Binder mutations at the interface with a bacterial ArsR family regulator

The target was a bacterial ArsR family transcriptional regulator.

Target sequence: MTLNALFHALGDPTRREILRLLREGDLTAGEIAGRFPLARSTLSGHFNVLKAANLILSERRRTTIVYSLNVSALEEAMAAAMDLFKVGQAETGERNGADDPASSANGEGQR

Starting minibinder sequence: DDDLSDEDIERLFAEFLDYVDEAASEDDFKFESAIDYLRNDLGFSPRIVRIFILMYIGYILSSLYDIIYGKYYNQ

Predicted starting complex, target first:
């Protein structure tokens, strides 16, 4: 998964809410559609972005699709974002910071 | 580097989040456009741009944590 795909998937508040709903349990496409005042084609677009980022899984059961949260992928995404955050902290404070000050942006040294 | 007050930082970061929210609703989202917004539209130096990007990564981490571990109870 690329960082752009992760930021795309999580940058939209509807997609974040879909993920939160799936944390509580698997839901059919119809059950998710009932929670949003959105056209079905709009929701399908959101599902496609989340599937492309590998954050949800789909399974066809009878005449419906069941979506589930891909927890292992979310955990991998969180680890990757944490690593990026640590690199960003080091670069922000690294050049002249003898002691990292308390930060509004965490670890900022005045250069 | 600008002398941004804490109030200015909060306001500008909220504007940045709104920008990313709108940009992410597009099919062809590119995070580079968020970087360009900070640099060109808000006029930030490269150092301040990096600080805002770091703040955004922290925001994403908070979102991921809430999705993985959060509940809808009061926090």
């Amino acid at each position: 998964m690329t960082l752009n795909a992760l930021f795309h998937a999580l940058g939209d508040p509807t997609r974040r809410e879909i993920l939160r709903l799936l944390r509580e349990g698997d839901l059919t496409a119809g059950e998710i559609a009932g929670r949003f005042p959105l056209a079905r084609s709009t929701l399908s677009g959101h599902f496609n972005v989340l599937k492309a980022a590998n954050l949800i899984l789909s399974e066809r059961r009878r005449t419906t699709i069941v979506y589930s949260l891909n927890v292992s992928a979310l955990e991998e995404a969180m680890a990757a974002a944490m690593d990026l955050f640590k690199v960003g902290q080091a670069e922000t404070g690294e050049r002249n910071g003898a002691d990292d000050p308390a930060s509004s942006a965490n670890g900022e040294g005045q250069r | 580097d600008d002398d941004l007050s804490d109030e200015d930082i909060e306001r500008l970061f909220a504007e940045f989040l709104d920008y990313v929210d709108e940009a992410a609703s597009e099919d062809d989202f590119k995070f580079e456009s968020a970087i360009d917004y900070l640099r060109n539209d808000l006029g930030f130096s490269p150092r301040i741009v990096r600080i805002f990007i770091l703040m955004y990564i922290g925001y994403i981490l908070s979102s991921l944590y809430d999705i993985i571990y959060g509940k809808y109870y009061n926090q």

All structures and changes in binding described here were predicted by computation, and none was measured.

The first variant carried the binder mutations A24Y, S25N and D66W, and its predicted grip on the target was far looser than the starting design's. In the binder's first helix, Ala24 had rested on target Gly11 and made backbone hydrogen bonds to target His8 and Arg15, while Ser25 had grazed target Asp12. Binder Asp66, in the third helix, had formed a salt bridge with target Arg20. The variant could not be placed reliably, so crowding at position 24 and loss of the charge pair were only possible explanations. The starting design remained the incumbent.

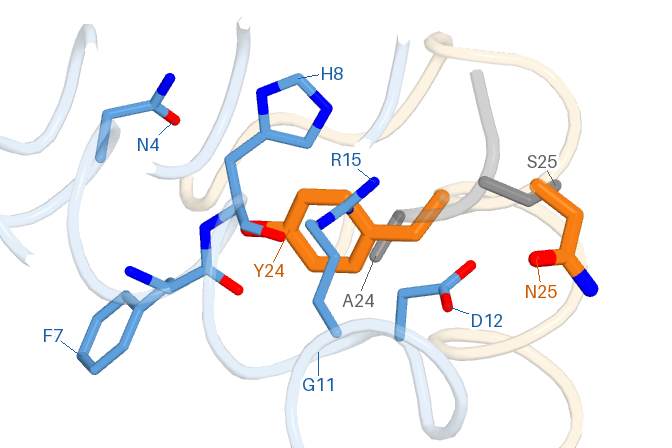
A24Y and S25N laid onto the earlier pose near target His8, Gly11, Asp12 and Arg15, with old side chains in gray, new ones in orange and target residues in blue. Only one of the repeated predictions is pictured each time, with dashes for its possible hydrogen bonds; a bond that most other predictions lack is treated as absent in the text.

After L61I, in the third helix, the modelled interface was more stable. Binder Leu61 had packed against target Met78, Ala81, Met82 and Phe85, and isoleucine kept all but Met78. Its branching near the backbone may have suited this hydrophobic patch, although the contacts alone did not explain the gain. This variant became the incumbent.

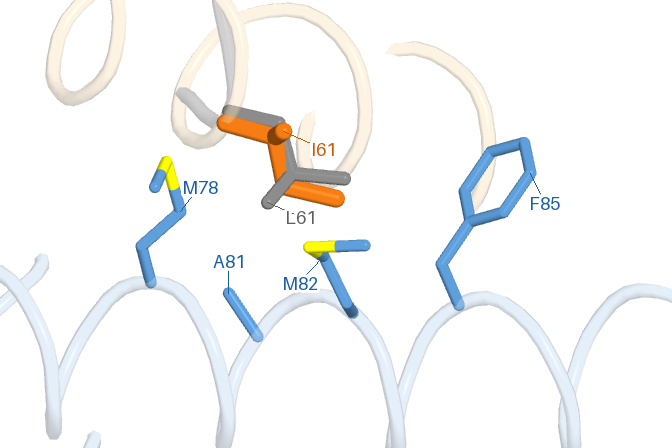
L61I beside target Met78, Ala81, Met82 and Phe85.

With A24S, predicted engagement with the target faded. Serine preserved alanine's contacts with target His8, Gly11 and Arg15, and binder Leu64 even gained one with target Leu6, so the contacts offered no clear cause. A hydroxyl may have been costly to shield from water so close to target Gly11. Alanine was retained.

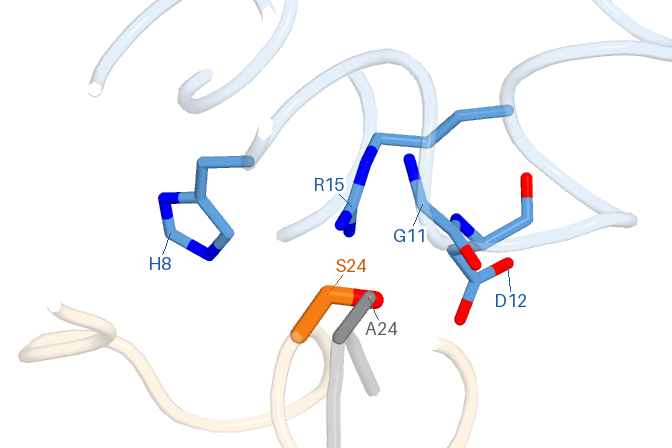
A24S beside target His8, Gly11, Asp12 and Arg15.

Together, D21H, F29I and R50F appeared to impair predicted binding severely. Binder Asp21 had lain against target Pro13, near the like charge of target Asp12, and binder Arg50 had only skimmed the target. Binder Phe29, in the loop after the first helix, had packed against target Phe7 and His8 and made a backbone hydrogen bond to target Asn4. Losing that ring was a plausible cause, but three mutations and no dependable pose left the matter open. None was kept.

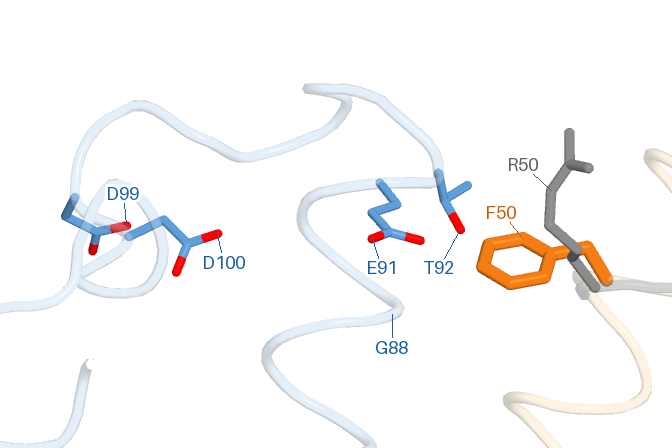
R50F with target Gly88, Glu91, Thr92, Asp99 and Asp100.

The K30S variant was predicted to bind far worse and was discarded. Binder Lys30 had merely brushed target Asn4, and serine made no lasting contact, but Glu26 in the same binder loop lost its backbone hydrogen bond to target His8. The lysine may therefore have helped indirectly, by maintaining the shape of the loop.

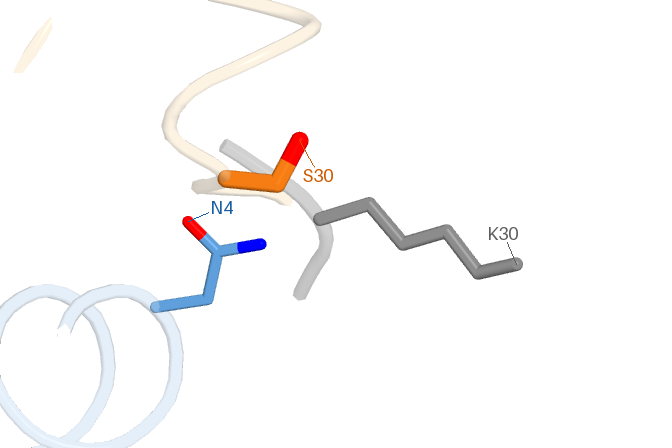
K30S beside target Asn4.

The combination of D21E, I60T and K71H was expected to strengthen binding greatly. Binder Glu21 still touched target Pro13, but its longer side chain no longer held a negative charge close to target Asp12. Binder Thr60 packed against target Leu6 and Phe7, where isoleucine had met Phe7 and Leu10, and binder His71 gave up lysine's marginal contact with target Arg23. Elsewhere, binder Leu64 and Ile67 gained target Leu6 and Leu74, respectively, while binder Tyr59 lost a hydrogen bond to target Arg16. Reduced repulsion and a better seated third helix may both have contributed, though no mutation was tested alone. All three joined L61I in the new incumbent.

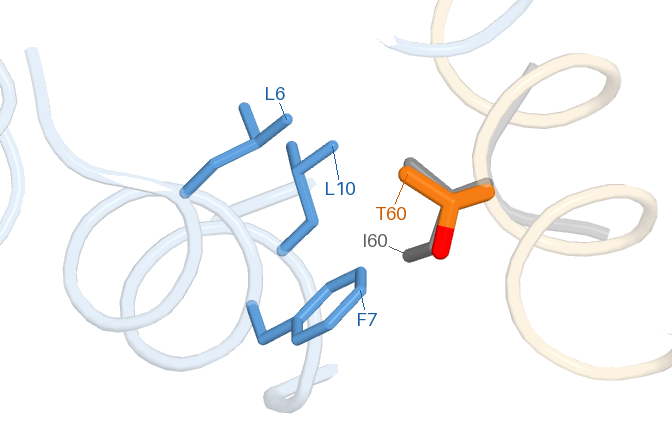
I60T beside target Leu6, Phe7 and Leu10.

The F29N variant's computed grip was far looser than the new incumbent's. Asparagine hydrogen bonded to target Asn4 but did not replace the ring's packing against target Asn4, Phe7 and His8. Binder Ala24 and Glu26 lost their backbone hydrogen bonds to target His8, as did binder Phe31 to target Asn4, and a new salt bridge between binder Glu21 and target Arg16 did not compensate. The phenylalanine, which seemed to anchor the whole loop, was retained.

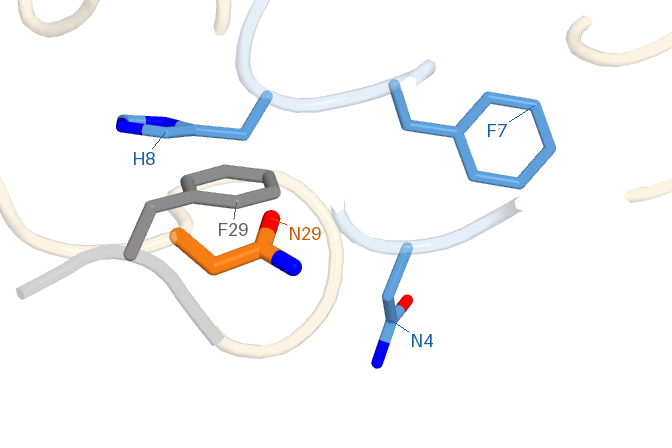
F29N beside target Asn4, Phe7 and His8.

After D2N, Y59R and I67A, the predicted interface was much less stable, and the variant was dropped. Binder position 2 made no persistent contact in either form. Binder Arg59 brought a positive charge close to target Arg16, which tyrosine had only grazed, and binder Ala67 scarcely reached target Leu19 and Leu74, against which isoleucine had packed. The binder also shifted on the target. Repulsion, lost hydrophobic contact or both could have been responsible.

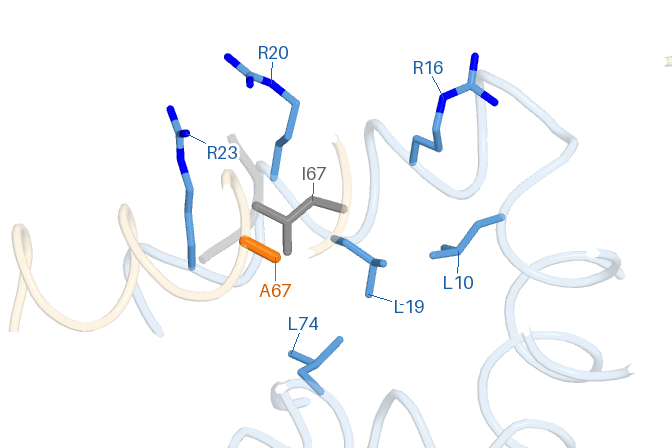
I67A with target Leu19, Arg23 and Leu74 among the surrounding residues.

With L64M, modelled engagement remained about steady. Methionine kept leucine's contacts with target Leu6, Leu10, Ala77 and Met78 and added target Leu74. This hydrophobic site apparently accepted either side chain, the extra reach perhaps being offset by the cost of ordering a more flexible residue. The incumbent kept leucine.

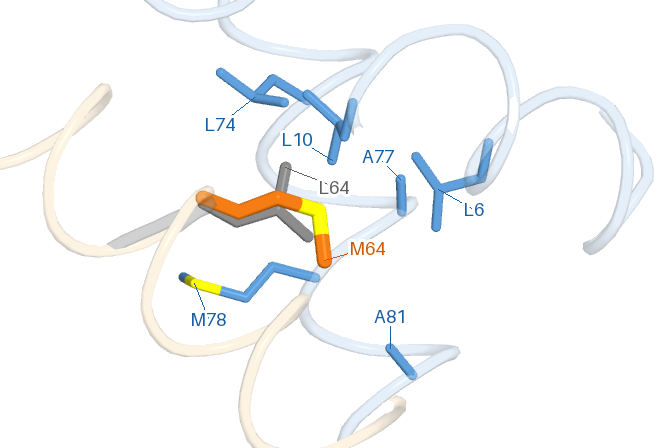
L64M among target Leu6, Leu10, Leu74, Ala77 and Met78.

E26S, D27P and H71K together appeared to have little effect on predicted binding and were not adopted. Binder Ser26 kept the hydrogen bond to target His8, as a backbone interaction would allow, and binder Pro27, like aspartate, hardly touched that histidine. The restored binder Lys71 found no regular partner, suggesting that histidine there had mattered little. New backbone hydrogen bonds from binder Ile67 and Gly70 to target Arg23 brought no net benefit.

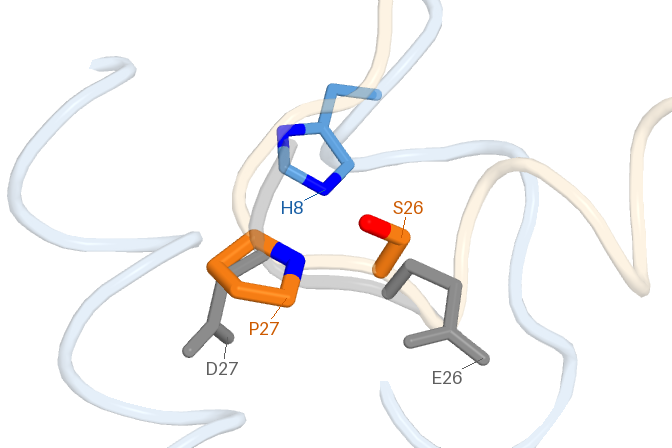
E26S and D27P beside target His8.

The variant carrying A24L, R50K and D66S was computed to bind far worse. Binder Leu24 kept alanine's contacts and spread onto target Phe7 and His8, while binder Phe29 lost its packing against those residues and target Asn4, as though the larger side chain had displaced the ring. Binder Ser66 made a backbone hydrogen bond to target Arg23, but the salt bridge with target Arg20 was gone. Several new contacts, including binder Lys50 with target Gln110, did not make up the difference. The loss could not be assigned to one mutation, and the incumbent stood.

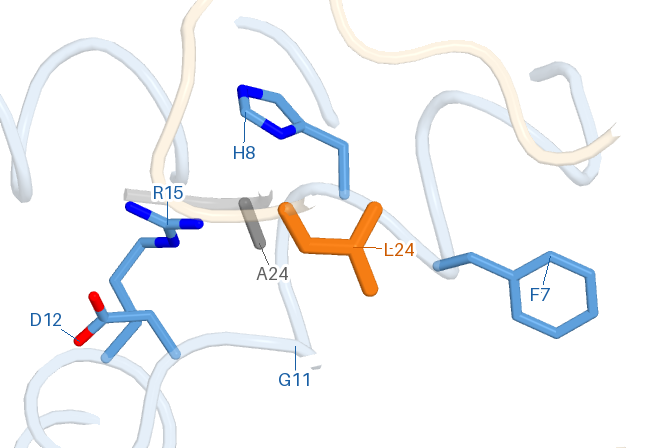
A24L beside target Phe7, His8, Gly11 and Arg15.

E21H, F29V and L54F were jointly expected to weaken binding sharply and were not carried forward. In the incumbent, Glu21 had touched target Pro13, Phe29 had covered target Phe7 and His8, and Leu54 had lain against target Phe85, Gly88 and Gln89. No trustworthy pose emerged to show what replaced these contacts. The result agreed with the earlier losses on replacing binder Phe29, although a bulky ring at position 54 might also have fitted poorly.

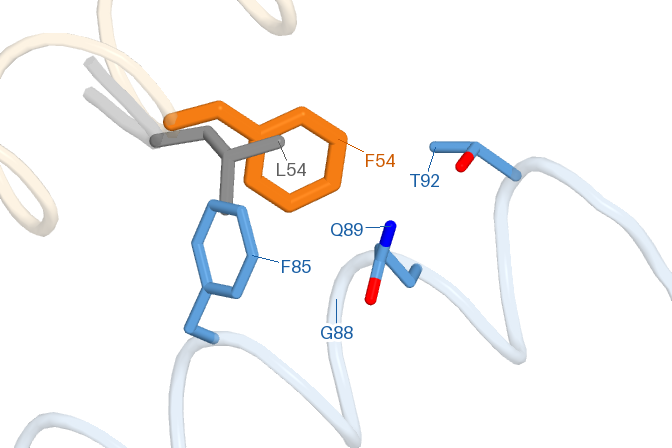
L54F with target Phe85, Gly88, Gln89 and Thr92.

With K30R, R47K and I67F, the predicted grip was far looser, and the incumbent was unchanged. The first two mutations conserved charge at positions with little or no target contact, whereas the third put a rigid ring where isoleucine had fitted against target Leu19 and Leu74. Crowding there was plausible, but the binder's placement was uncertain and its position 30 had already proved sensitive.

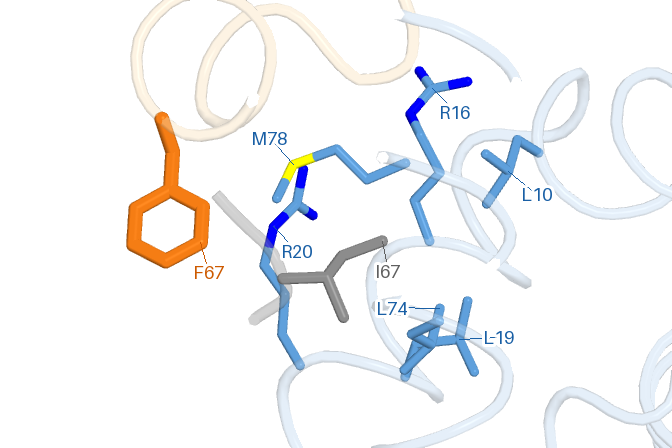
I67F laid onto the earlier pose near target Leu10, Leu19, Leu74 and Met78.

After I68K, the modelled interface was far less stable. Binder Ile68 had packed against target Leu74, Glu75 and Met78 and made a backbone hydrogen bond to target Arg23. Lysine held none of these, not even the oppositely charged glutamate. The binder shifted, its Phe31 and Ile57 gaining contacts near the target's amino terminus while its Leu54 lost target Gly88 and Gln89. A charge seemed ill suited to this largely nonpolar patch, and the mutation was rejected.

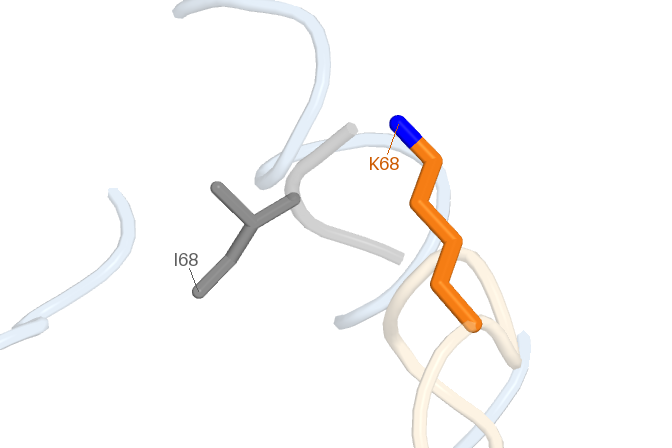
I68K with the old binder laid onto the new pose and no target residues drawn.

The I68L variant's predicted engagement stayed roughly level with the incumbent's. Leucine reproduced the contacts with target Arg23, Leu74, Glu75 and Met78, although neighbouring binder Ile67 lost its own with target Leu74. Set beside the lysine result, this suggested that hydrophobic character mattered more here than exact branching. Isoleucine was retained.

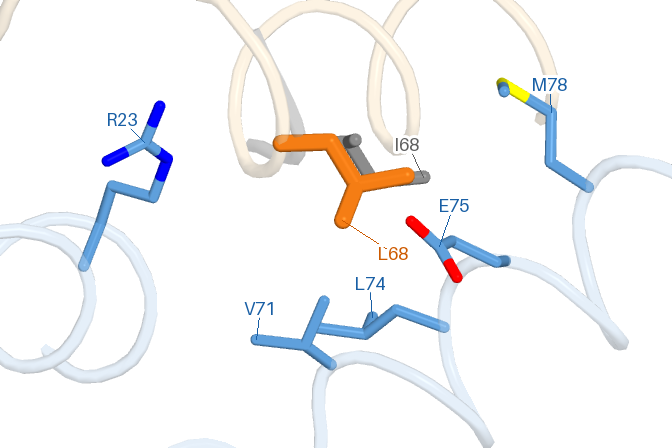
I68L beside target Arg23, Leu74, Glu75 and Met78.

Combining S25K, D27P and I68L appeared to leave computed binding much as it was. Binder Lys25 and Pro27 stayed at the margin, grazing target Asp12 and His8, respectively, and the lysine formed no salt bridge. Binder Leu68 kept the packing at its site without the hydrogen bond to target Arg23, and binder Ile67 again lost target Leu74. The set seemed tolerated but was not adopted.

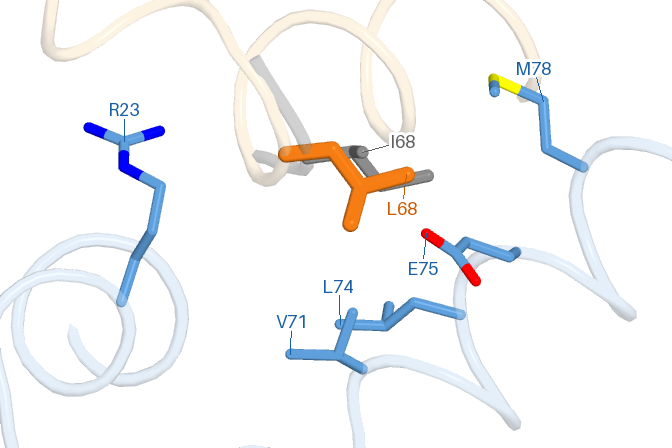
I68L in the combined variant, beside target Arg23, Leu74, Glu75 and Met78.

The variant with I57L, L64Q and D66N was predicted to bind far worse and was set aside. On the binder's third helix, Ile57 had packed against target Ala81, Leu84 and Phe85, Leu64 had occupied the site around target Leu10 and Met78, and Asp66 had paired with target Arg20. A polar amide in a hydrophobic site and a neutralized salt bridge were both reasonable suspects, but there was no reliable pose and the effects could not be separated.

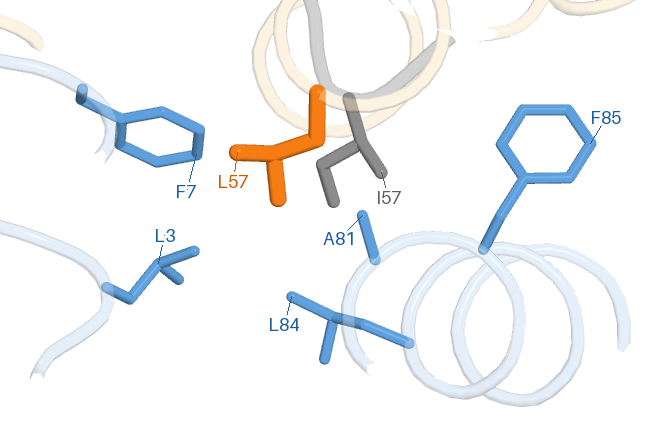
I57L laid onto the earlier pose near target Phe7, Ala81, Leu84 and Phe85.

D27G was expected to weaken binding greatly, although binder Asp27 had hardly touched the target. Binder Gly27 and Phe29 formed new backbone hydrogen bonds to target His8, but those from binder Ala24 and Glu26 disappeared, along with the bond from binder Phe29 to target Asn4. Since proline had twice been tolerated here, glycine's flexibility may have let the loop settle into a less favorable shape. Aspartate was kept.

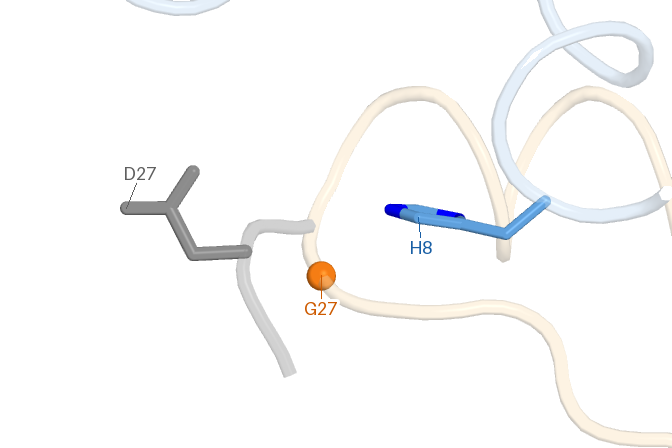
D27G beside target His8.

The best design overall carried D21E, I60T, L61I and K71H. It was predicted to bind far better than the starting design, and its interface was modelled with confidence.

Final sequence: DDDLSDEDIERLFAEFLDYVEEAASEDDFKFESAIDYLRNDLGFSPRIVRIFILMYIGYTISSLYDIIYGHYYNQ

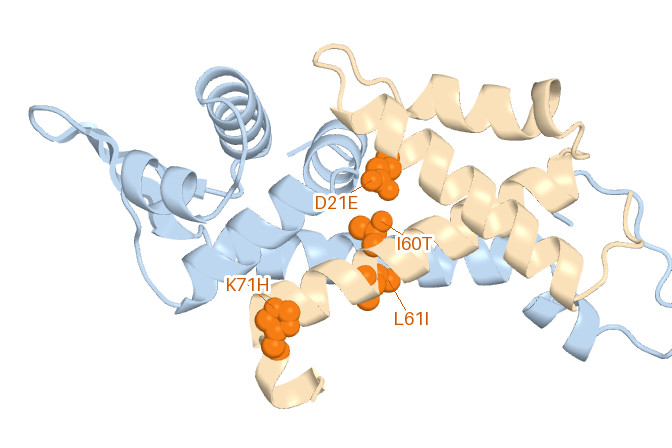
The whole final complex, with the target in pale blue, the binder in pale orange and the side chains that differ from the start as orange spheres.

Taken together, the predictions favored a largely hydrophobic face on the binder's third helix. Its Leu54, Ile57 and Ile61 gathered around target Phe85, its Leu64, Tyr65 and Ile68 around target Met78, and its Ile67 met target Leu19 and Leu74. Isoleucine was preferred to leucine at binder position 61, whereas methionine at 64 and leucine at 68 were acceptable substitutes. The second anchor was the binder's loop region, with aromatic Phe29 and Phe31 against target Phe7, a small Ala24 against target Gly11, and backbone hydrogen bonds to target Asn4, His8 and Arg15. Binder Glu21 and Thr60, and an acidic Asp66 facing target Arg20, were also favored, but only on the evidence of combined mutations.

The predictions argued against removing the ring at binder position 29, enlarging 24, placing lysine at 68, or disturbing the loop with glycine at 27 or serine at 30, even though those two positions made little contact themselves. Less directly, they discouraged a polar residue at 64, a much smaller or bulkier one at 67, and like charges near target Asp12 or Arg16.